# Mutating an antibody Fv against the SD1-8 PAN domain

The target is the PAN domain of the receptor-like serine/threonine-protein kinase SD1-8 from Arabidopsis thaliana.

Target sequence: CGGGDGFVRLKKMKLPDTTTASVDRGIGVKECEQKCLRDCNCTAFANTDIRGSGSGCVTWTGELFDIRNYAKGGQDLYVRLA

Starting Fv, with heavy chain (HC) and light chain (LC) each numbered sequentially: VH: QVQLQESGPGLVKPSETLSLTCTVSGFGEHFYLDHWVRQAPGKGLEWLGVIVYNVEEEYNTPFTSRLTISVDTSKNQFSLKLSSVTAADTAVYYCARGAIIRRIHWGQGTLVTVSS VL: EIVLTQSPDFQSVTPKEKVTITCRASQSVGYNRHWYQQKPDQSPKLLIKHAHYRVSGIPSRFSGSGSGTDFTLTINSLEAEDAATYYCQQWESLPWTFGQGTKLEIK

Folding the sequences together gives this model.
């Protein structure tokens, strides 16, 4: 990456499977963004509910598959753009 | 390398639908944003709209009633349809695509003239 | 809609001089801003992405600086090939918008 990347905010999204995602409880959306930005393999992040543990930072690496929005509900997903 | 080529009629009659297709090659990402931008002769750049692959589309407000952007992933193409055109829609039309790994790349542009 | 206003609209410049083009945004665009160069009969060419990152292959005389509300493109030691129209662009908020353009000519 080497810098120059940003994130587009997609609303009302079905989030990818979180069982293999990196989870970091207790950090906010700005810290989550920076965590993803620093990791060149990070392709997306969300700051969302983690199985009833309150909100946390979820990051994904690799290609994004099967993402789509919901008509109702869903979460913000921030996707890396080069 | 990544290449984008616009194709479609160069002349469209008033009140008809302007239809353009952008063919993309050298692009392997599954998530991407596809844009259409136009430039009237002697004028600046005007963003028309975007489609986020298979998720949603957003259009510039003056075009919400006339503009459709769509994607055909099997052909690696995306398209523009602008209905009810007038001479004011005469412009060079550009397609563009950007994604997670690949920065935005632009096509060469195609002039579309709206005239009787 | 975020309006981008460039200054100047036009500038005639001597080679080797420093040129500064400014873009003022009606509200902050953060780092979600680009600079483009467009020569006659060509598509826009991305020069500076994400505020201040020079795209590969762009000469080092081009740089971007400033804030999300007032930002600049600088050409240090202008060359004749830099005669073109330059556009700022924001992608912080839909609709994505361009500045009106700044035309540079060589004296």
């Amino acid at each position: 990456c080497g810098g120059g990347d940003g994130f587009v905010r997609l609303k009302k999204m079905k989030l990818p499977d979180t069982t293999t995602a990196s989870v970091d409880r207790g950090i906010g959306v700005k810290e989550c963004e920076q965590k993803c930005l620093r990791d060149c393999n990070c392709t997306a992040f969300a700051n969302t509910d983690i199985r009833g543990s309150g909100s946390g930072c979820v990051t994904w690496t690799g290609e994004l598959f099967d993402i789509r929005n919901y008509a109702k509900g869903g979460q913000d997903l921030y996707v890396r753009l080069a | 390398q990544v290449q984008l080529q616009e194709s479609g009629p160069g002349l469209v009659k008033p009140s008809e639908t302007l239809s353009l297709t952008c063919t993309v090659s050298g692009f392997g990402e599954h998530f991407y944003l596809d844009h259409w931008v136009r430039q009237a002769p002697g004028k600046g750049l005007e963003w028309l709209g975007v489609i986020v692959y298979n998720v949603e589309e957003e259009y510039n407000t003056p075009f919400t009633s006339r503009l459709t952007i769509s994607v055909d992933t099997s052909k690696n193409q995306f398209s523009l349809k602008l209905s009810s055109v007038t001479a004011a829609d005469t412009a060079v039309y550009y397609c563009a695509r950007g994604a997670i790994i690949r920065r935005i790349h632009w096509g060469q542009g195609t002039l579309v003239t709206v005239s009787s | 809609e975020i309006v981008l206003t460039q200054s100047p609209d036009f500038q005639s410049v001597t080679p080797k001089e420093k040129v500064t083009i400014t873009c003022r945004a009606s509200q902050s665009v953060g780092y979600n801003r680009h600079w483009y160069q467009q020569k006659p009969d060509q598509s826009p060419k991305l020069l500076i992405k994400h505020a201040h990152y020079r795209v590969s292959g762009i000469p080092s005389r081009f740089s971007g600086s400033g804030s999300g509300t007032d930002f600049t493109l600088t050409i240090n030691s202008l060359e004749a090939e830099d005669a073109a129209t330059y556009y700022c662009q924001q992608w912080e908020s839909l609709p994505w918008t361009f500045g009106q353009g700044t035309k540079l000519e060589i004296k």

All structures and binding outcomes here are computed predictions, not laboratory measurements.

## Round 1: HC Val55Glu, Ala99Gly and Ile100Val

Adding HC Val55Glu, Ala99Gly and Ile100Val should leave binding about the same, so the starting design remains the current lead. In CDR-H2, HC Glu55 turns glancing contacts into a salt bridge with target Lys14 and a hydrogen bond to Asn69. In CDR-H3, both mutated positions lose their backbone hydrogen bonds to target Ala82, and the shorter valine keeps target Thr43 and Arg80 but lets go of Leu64 and Val79. Gains and losses may cancel.

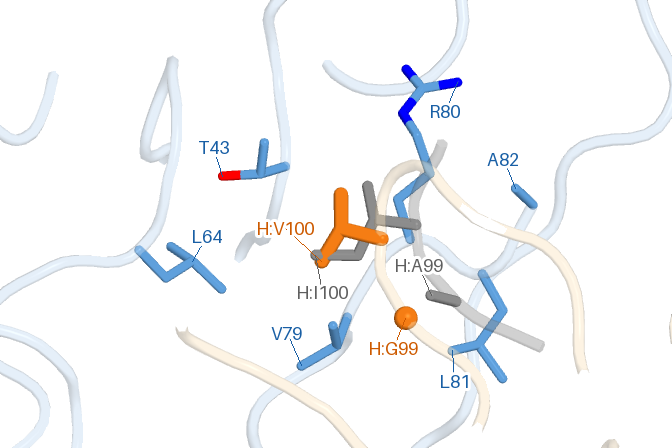
HC Ile100Val and Ala99Gly, with old side chains gray, new ones orange, and target residues including Thr43, Leu64, Val79 and Ala82 blue. These views use one predicted model apiece and draw its polar contacts as dashes; the text follows the consensus of the predictions, so the two can differ.

## Round 2: LC Tyr31Arg

Given LC Tyr31Arg, the variant is expected to bind better, and it becomes the current lead. The CDR-L1 tyrosine has no lasting contact, whereas arginine, a long hydrogen-bond donor, bonds to the backbone of target Gly3 and Asp5. Nearby shifts may also contribute: LC His50 bonds to the backbone of target Leu81 and LC Trp91 meets target Val8, although LC Lys49 slips off target Gly4.

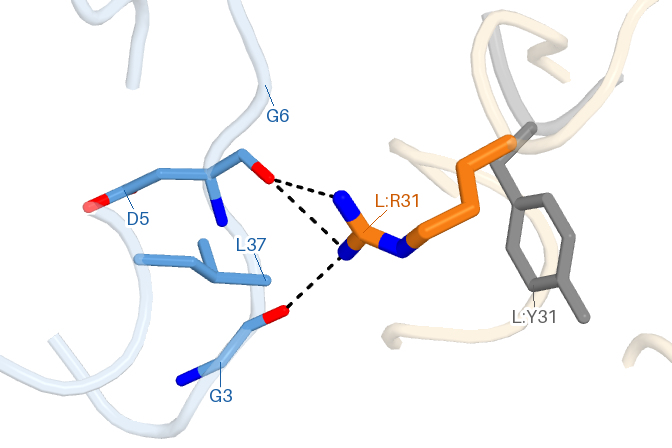
LC Tyr31Arg with target Gly3, Asp5, Gly6 and Leu37.

## Round 3: LC Ser93Glu

Modeling suggests that with LC Ser93Glu the binder gains a little affinity, and the mutation is kept. Neither side chain at this CDR-L3 position touches the target consistently, so the contacts do not explain the gain.

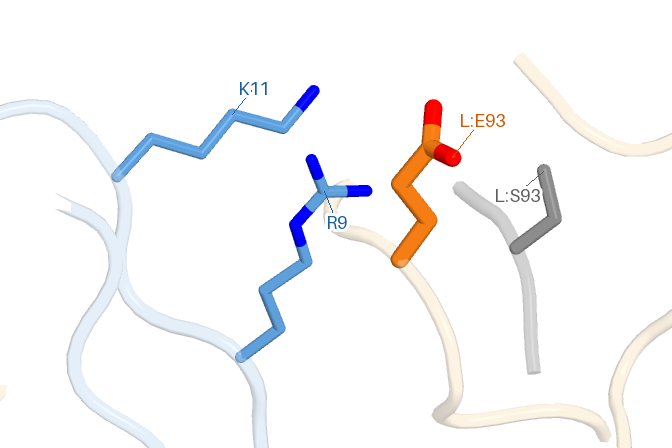
LC Ser93Glu with target Arg9 and Lys11.

## Round 4: HC Ile101Leu, LC Lys49Arg and LC His50Leu

Judged against the current lead, the variant with HC Ile101Leu, LC Lys49Arg and LC His50Leu has a far looser predicted hold and is dropped. It cannot be placed reliably on the target, leaving only the old contacts as clues. HC Ile101 and the framework residue LC Lys49 merely graze the target, but LC His50 in CDR-L2 lies against target Gly4, Asp5, Gly6 and Ala82 and hydrogen-bonds to the Gly4 backbone. Leucine's side chain cannot hydrogen-bond, making it a plausible but unproven cause.

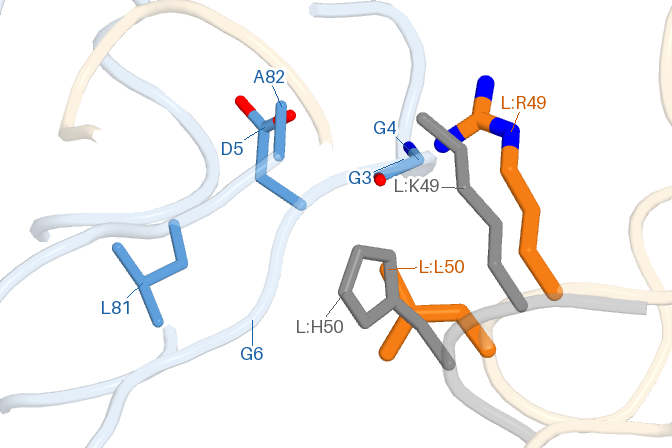
LC His50Leu and Lys49Arg with target Gly3 through Gly6, Leu81 and Ala82.

## Round 5: HC Val55Thr, Ile100Asp and Arg103Trp

Introducing HC Val55Thr, Ile100Asp and Arg103Trp should make binding much weaker, so the current lead stands. Again, no trustworthy bound structure emerges. Beforehand, HC Val55 rests on target Asn69, HC Arg103 brushes target Ala82, and HC Ile100 nestles against target Thr43, Val79 and Arg80. Burying a charged aspartate in that partly hydrophobic site is probably costly, though the other mutations may share the blame.

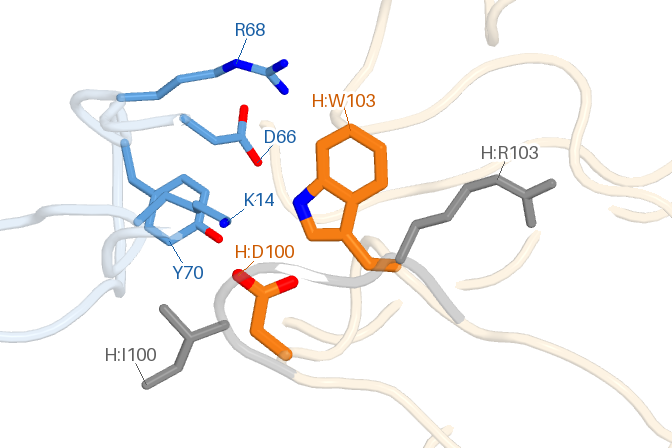
HC Ile100Asp and Arg103Trp, with the old binder overlaid on the new pose, and target Lys14, Asp66, Arg68 and Tyr70.

## Round 6: HC Glu56Ile, HC Arg102Thr and LC Glu92His

With HC Glu56Ile, HC Arg102Thr and LC Glu92His, the variant is expected to surpass the current lead, and all three carry forward. HC position 56 trades a hydrogen bond to target Asn69 for packing against Met13 and Asn69, while HC Tyr53 settles onto target Ile67. HC position 102 still only skims target Ala82, and LC position 92 has no stable contact either way. Isoleucine suits a greasy methionine, so CDR-H2 packing is the likeliest explanation, although no mutation is tested alone.

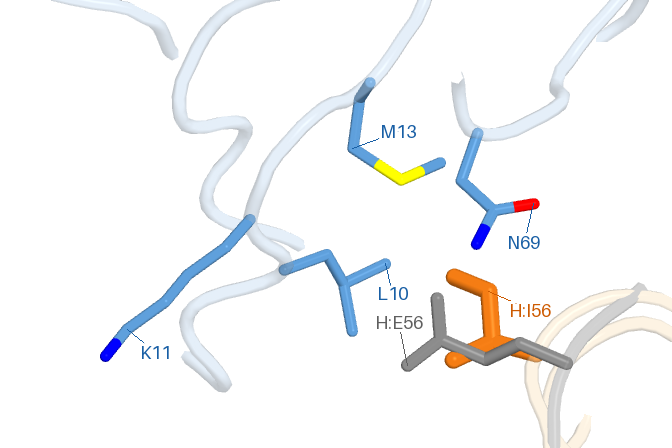
HC Glu56Ile with target Leu10, Lys11, Met13 and Asn69.

## Round 7: HC Leu33Gly, HC Ile101Ser and LC Arg31Trp

Modeling indicates that with HC Leu33Gly, HC Ile101Ser and LC Arg31Trp the binder loses much of its affinity, so none is kept. Its placement is too uncertain to assign contacts. In the current lead, HC Leu33 in CDR-H1 presses on target Leu81, HC Ile101 grazes target Ala82, and LC Arg31 bonds to the target backbone. Glycine may leave a hydrophobic gap and loosen its loop, while tryptophan may be too bulky.

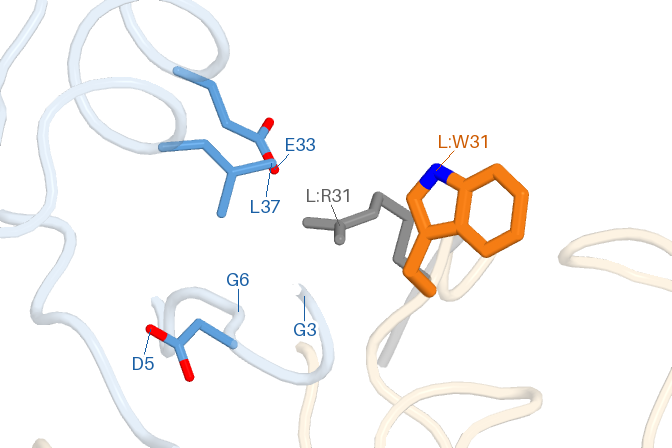
LC Arg31Trp with target Gly3, Asp5, Gly6, Glu33 and Leu37.

## Round 8: LC Trp96Leu

Compared with the current lead, the LC Trp96Leu variant's predicted hold is neither firmer nor looser, and it is set aside. The CDR-L3 tryptophan only brushes target Val8 and Leu81, so little seems lost when leucine makes no lasting contact. Elsewhere, HC His30 gains contacts with target Glu63 through Phe65, while LC Tyr53 releases target Gly3.

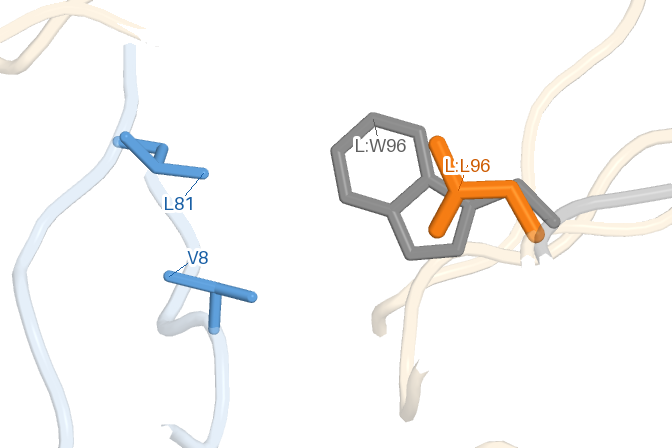
LC Trp96Leu with target Val8 and Leu81.

## Round 9: HC Leu33Val, HC Ile56Phe and LC Asn32Thr

Adding HC Leu33Val, HC Ile56Phe and LC Asn32Thr should make little difference to binding, and the current lead stays. The shorter HC Val33 scarcely reaches target Leu81. HC Phe56 keeps target Asn69 and swaps Met13 for Leu10, and LC Thr32 preserves asparagine's hydrogen bond to the target Phe7 backbone. Each position retains its broad chemical character, which may explain the tolerance.

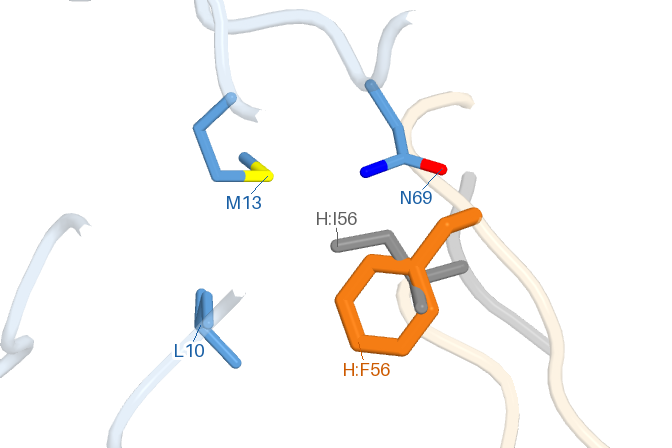
HC Ile56Phe with target Leu10, Met13 and Asn69.

## Round 10: HC Val52Ile, LC Arg33Leu and LC Trp91Met

Given HC Val52Ile, LC Arg33Leu and LC Trp91Met, the variant is expected to fall short of the current lead and is discarded. The broad LC Trp91 ring covers target Gly6, Phe7, Val8 and Leu81, whereas methionine keeps only Leu81. HC Ile52 loses most of valine's contact with target Leu10, and LC position 33 has no regular partner either way. Thinner packing overall may outweigh new hydrogen bonds from HC Tyr53 to target Glu63 and Leu64.

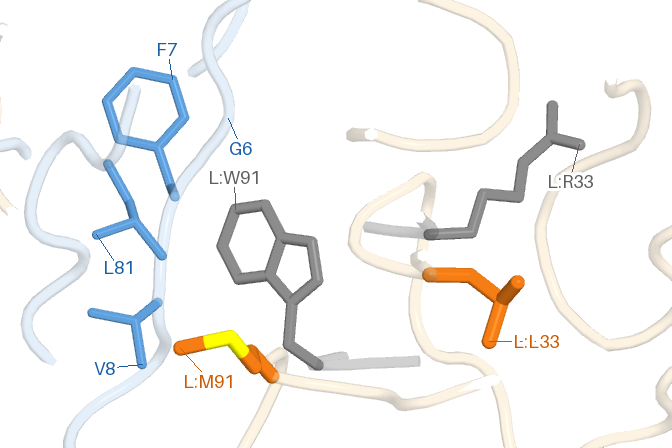
LC Trp91Met and Arg33Leu with target Gly6, Phe7, Val8 and Leu81.

## Round 11: LC Arg31Phe

Modeling suggests that after LC Arg31Phe the binder retains its affinity, leaving the current lead in place. Phenylalanine gives up the bonds to target Gly3 and Asp5 and finds no steady replacement. New contacts from HC His30 to target Glu63 and Leu64, and from HC Ile56 to target Arg68, may compensate. Arginine's bonds thus appear dispensable, and may not fully explain round 2.

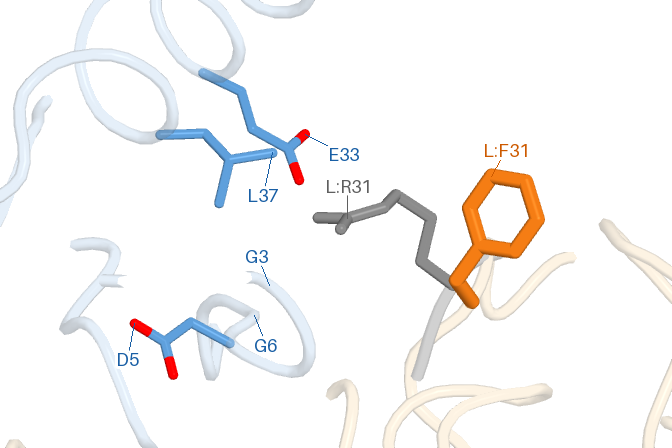
LC Arg31Phe with target Gly3, Asp5, Gly6, Glu33 and Leu37.

## Round 12: HC Ala99Glu, LC Asn32Val and LC His50Gln

Set against the current lead, the variant with HC Ala99Glu, LC Asn32Val and LC His50Gln has a much looser computed grip and is rejected. HC Glu99 loses alanine's backbone bond to target Ala82 and only skims Leu81, a poor partner for a charge. LC Val32 lies against target Gly6 and Phe7 but forfeits the Phe7 hydrogen bond. LC Gln50 keeps target Gly4 and Asp5, loses Gly6 and bonds to the Leu81 backbone. HC Leu33 and Val52 also lose hydrophobic contacts, so the damage may be cumulative.

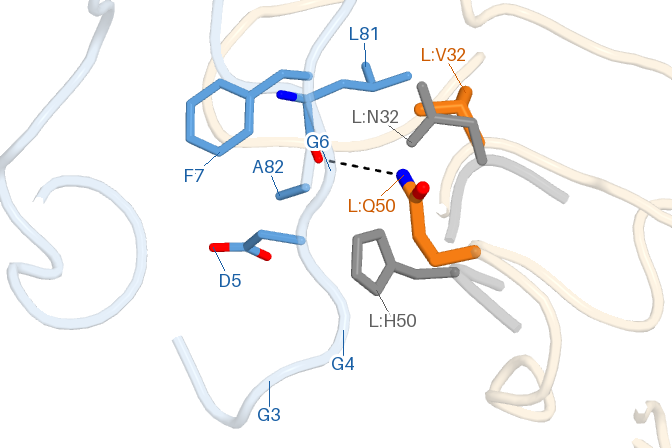
LC His50Gln and Asn32Val with target Gly3 through Phe7, Leu81 and Ala82.

## Round 13: HC Ile100Val, LC Arg31Lys and LC Trp91Met

Combining HC Ile100Val, LC Arg31Lys and LC Trp91Met should weaken binding, so the current lead is unchanged. HC Val100 keeps target Arg80 and the Ala82 backbone bond but loses Thr43 and Val79. LC Lys31 does not reproduce arginine's bonds, and LC Met91 again holds only target Leu81. Shrinking hydrophobic side chains on both chains may remove too much packing.

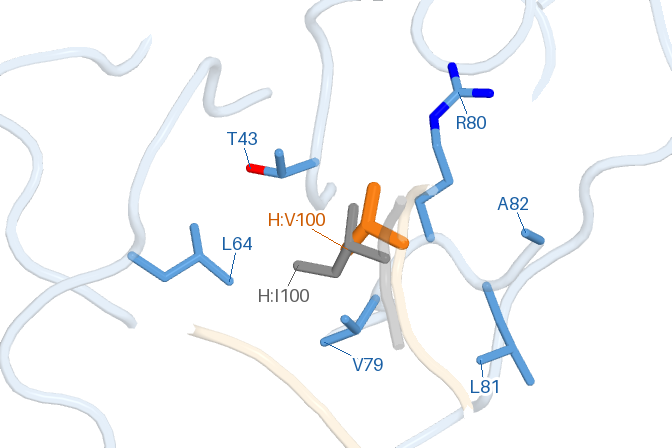
HC Ile100Val with target Thr43, Leu64 and Val79 through Ala82.

## Round 14: HC Ile101Arg, LC Arg31Lys and LC Trp91Met

Given HC Ile101Arg, LC Arg31Lys and LC Trp91Met, the variant is expected to outperform the current lead, and replaces it. Where isoleucine only grazes target Ala82, HC Arg101 reaches out to hydrogen-bond with the target Cys40 backbone, despite the nearby positive charge of target Arg80. LC Lys31 and Met91 shed nearly all their predecessors' contacts, while LC Lys49 and His50 gain bonds to the backbone of target Gly4 and Ala82, respectively. Round 13 has the same LC mutations, so the advantage over that variant lies in having HC Arg101, keeping HC Ile100, or both.

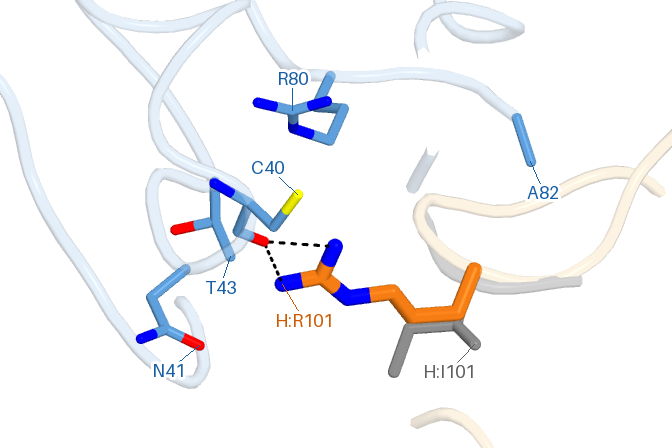
HC Ile101Arg with target Cys40, Asn41, Thr43, Arg80 and Ala82.

## Round 15: HC Tyr53Asn, HC Ile100Val and LC Asn32Glu

In the model, HC Tyr53Asn, HC Ile100Val and LC Asn32Glu leave affinity roughly unchanged, and they are not adopted. HC Asn53 largely gives up target Ile67, and HC Val100 loses target Thr43, Leu64 and Val79. In possible compensation, LC Glu32 turns a faint touch into packing on target Gly6 and Phe7 and a bond to the Phe7 backbone, while LC Glu93 forms a salt bridge with target Arg9.

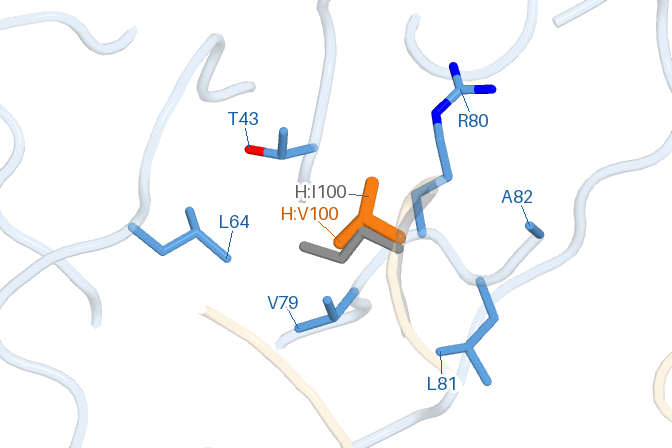
HC Ile100Val with target Thr43, Leu64, Val79, Arg80 and Ala82.

## Round 16: HC Tyr53Asn, Ala99Gly and Arg101Gly

Judged against the current lead, the HC Tyr53Asn, Ala99Gly and Arg101Gly variant has a looser predicted hold and is dropped. HC Asn53 leaves target Ile67, HC Gly99 keeps the backbone bond to target Ala82, and HC Gly101 loses the bond to target Cys40. The first two mutations also appear in neutral combinations, so suspicion falls on losing arginine, though the added glycines might also make CDR-H3 too flexible.

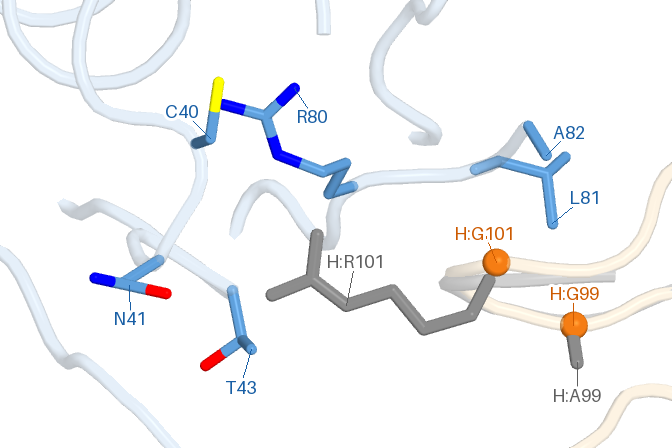
HC Arg101Gly and Ala99Gly with target Cys40, Asn41, Thr43 and Arg80 through Ala82.

## The final design

The best design comes from round 14 and is predicted to bind far better than the start, with a confidently modeled interface. It carries HC Glu56Ile, Ile101Arg and Arg102Thr, and LC Tyr31Lys, Trp91Met, Glu92His and Ser93Glu.

Final sequence: VH: QVQLQESGPGLVKPSETLSLTCTVSGFGEHFYLDHWVRQAPGKGLEWLGVIVYNVIEEYNTPFTSRLTISVDTSKNQFSLKLSSVTAADTAVYYCARGAIRTRIHWGQGTLVTVSS VL: EIVLTQSPDFQSVTPKEKVTITCRASQSVGKNRHWYQQKPDQSPKLLIKHAHYRVSGIPSRFSGSGSGTDFTLTINSLEAEDAATYYCQQMHELPWTFGQGTKLEIK

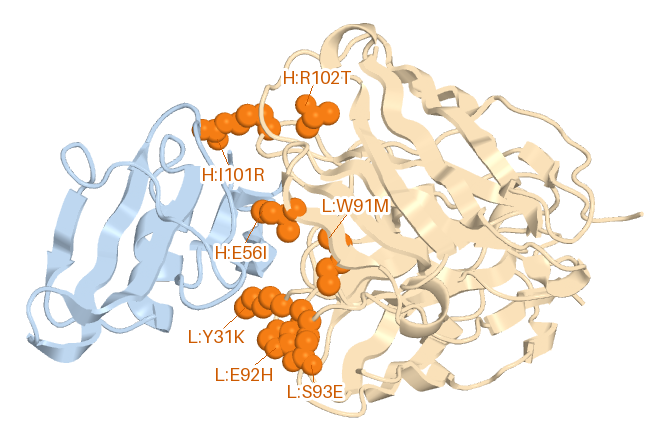
The whole final complex, with the target pale blue, the binder pale orange, and side chains that differ from the start as orange spheres.

## What this target wants from a binder

The predictions favor hydrophobic packing bordered by hydrogen bonds to the target's backbone. In CDR-H3, that means a small HC Ala99 and a branched HC Ile100, both backbone-bonded to target Ala82, with the isoleucine against target Thr43, Leu64, Val79 and Arg80. A long donor, HC Arg101, appears useful for reaching target Cys40.

Nonpolar or aromatic side chains suit the neighboring surface: HC Phe31 on target Leu64, Ile67 and Val79, HC Leu33 on target Leu81, HC Tyr53 on target Ile67, and HC Ile56 on target Met13 and Asn69. LC Lys49, His50 and Tyr53 cover the target's glycine-rich stretch from Gly3 to Gly6, where flat rings and hydrogen-bonding groups can approach the backbone. LC position 31 is more permissive, accommodating arginine, phenylalanine or, in combination, lysine.

The predictions argue against acidic residues at HC 99 or 100, glycine at HC 33 or 101, replacing LC His50, and shrinking HC Ile100 and LC Trp91 together. Each warning comes from combined mutations, so the individual costs remain uncertain.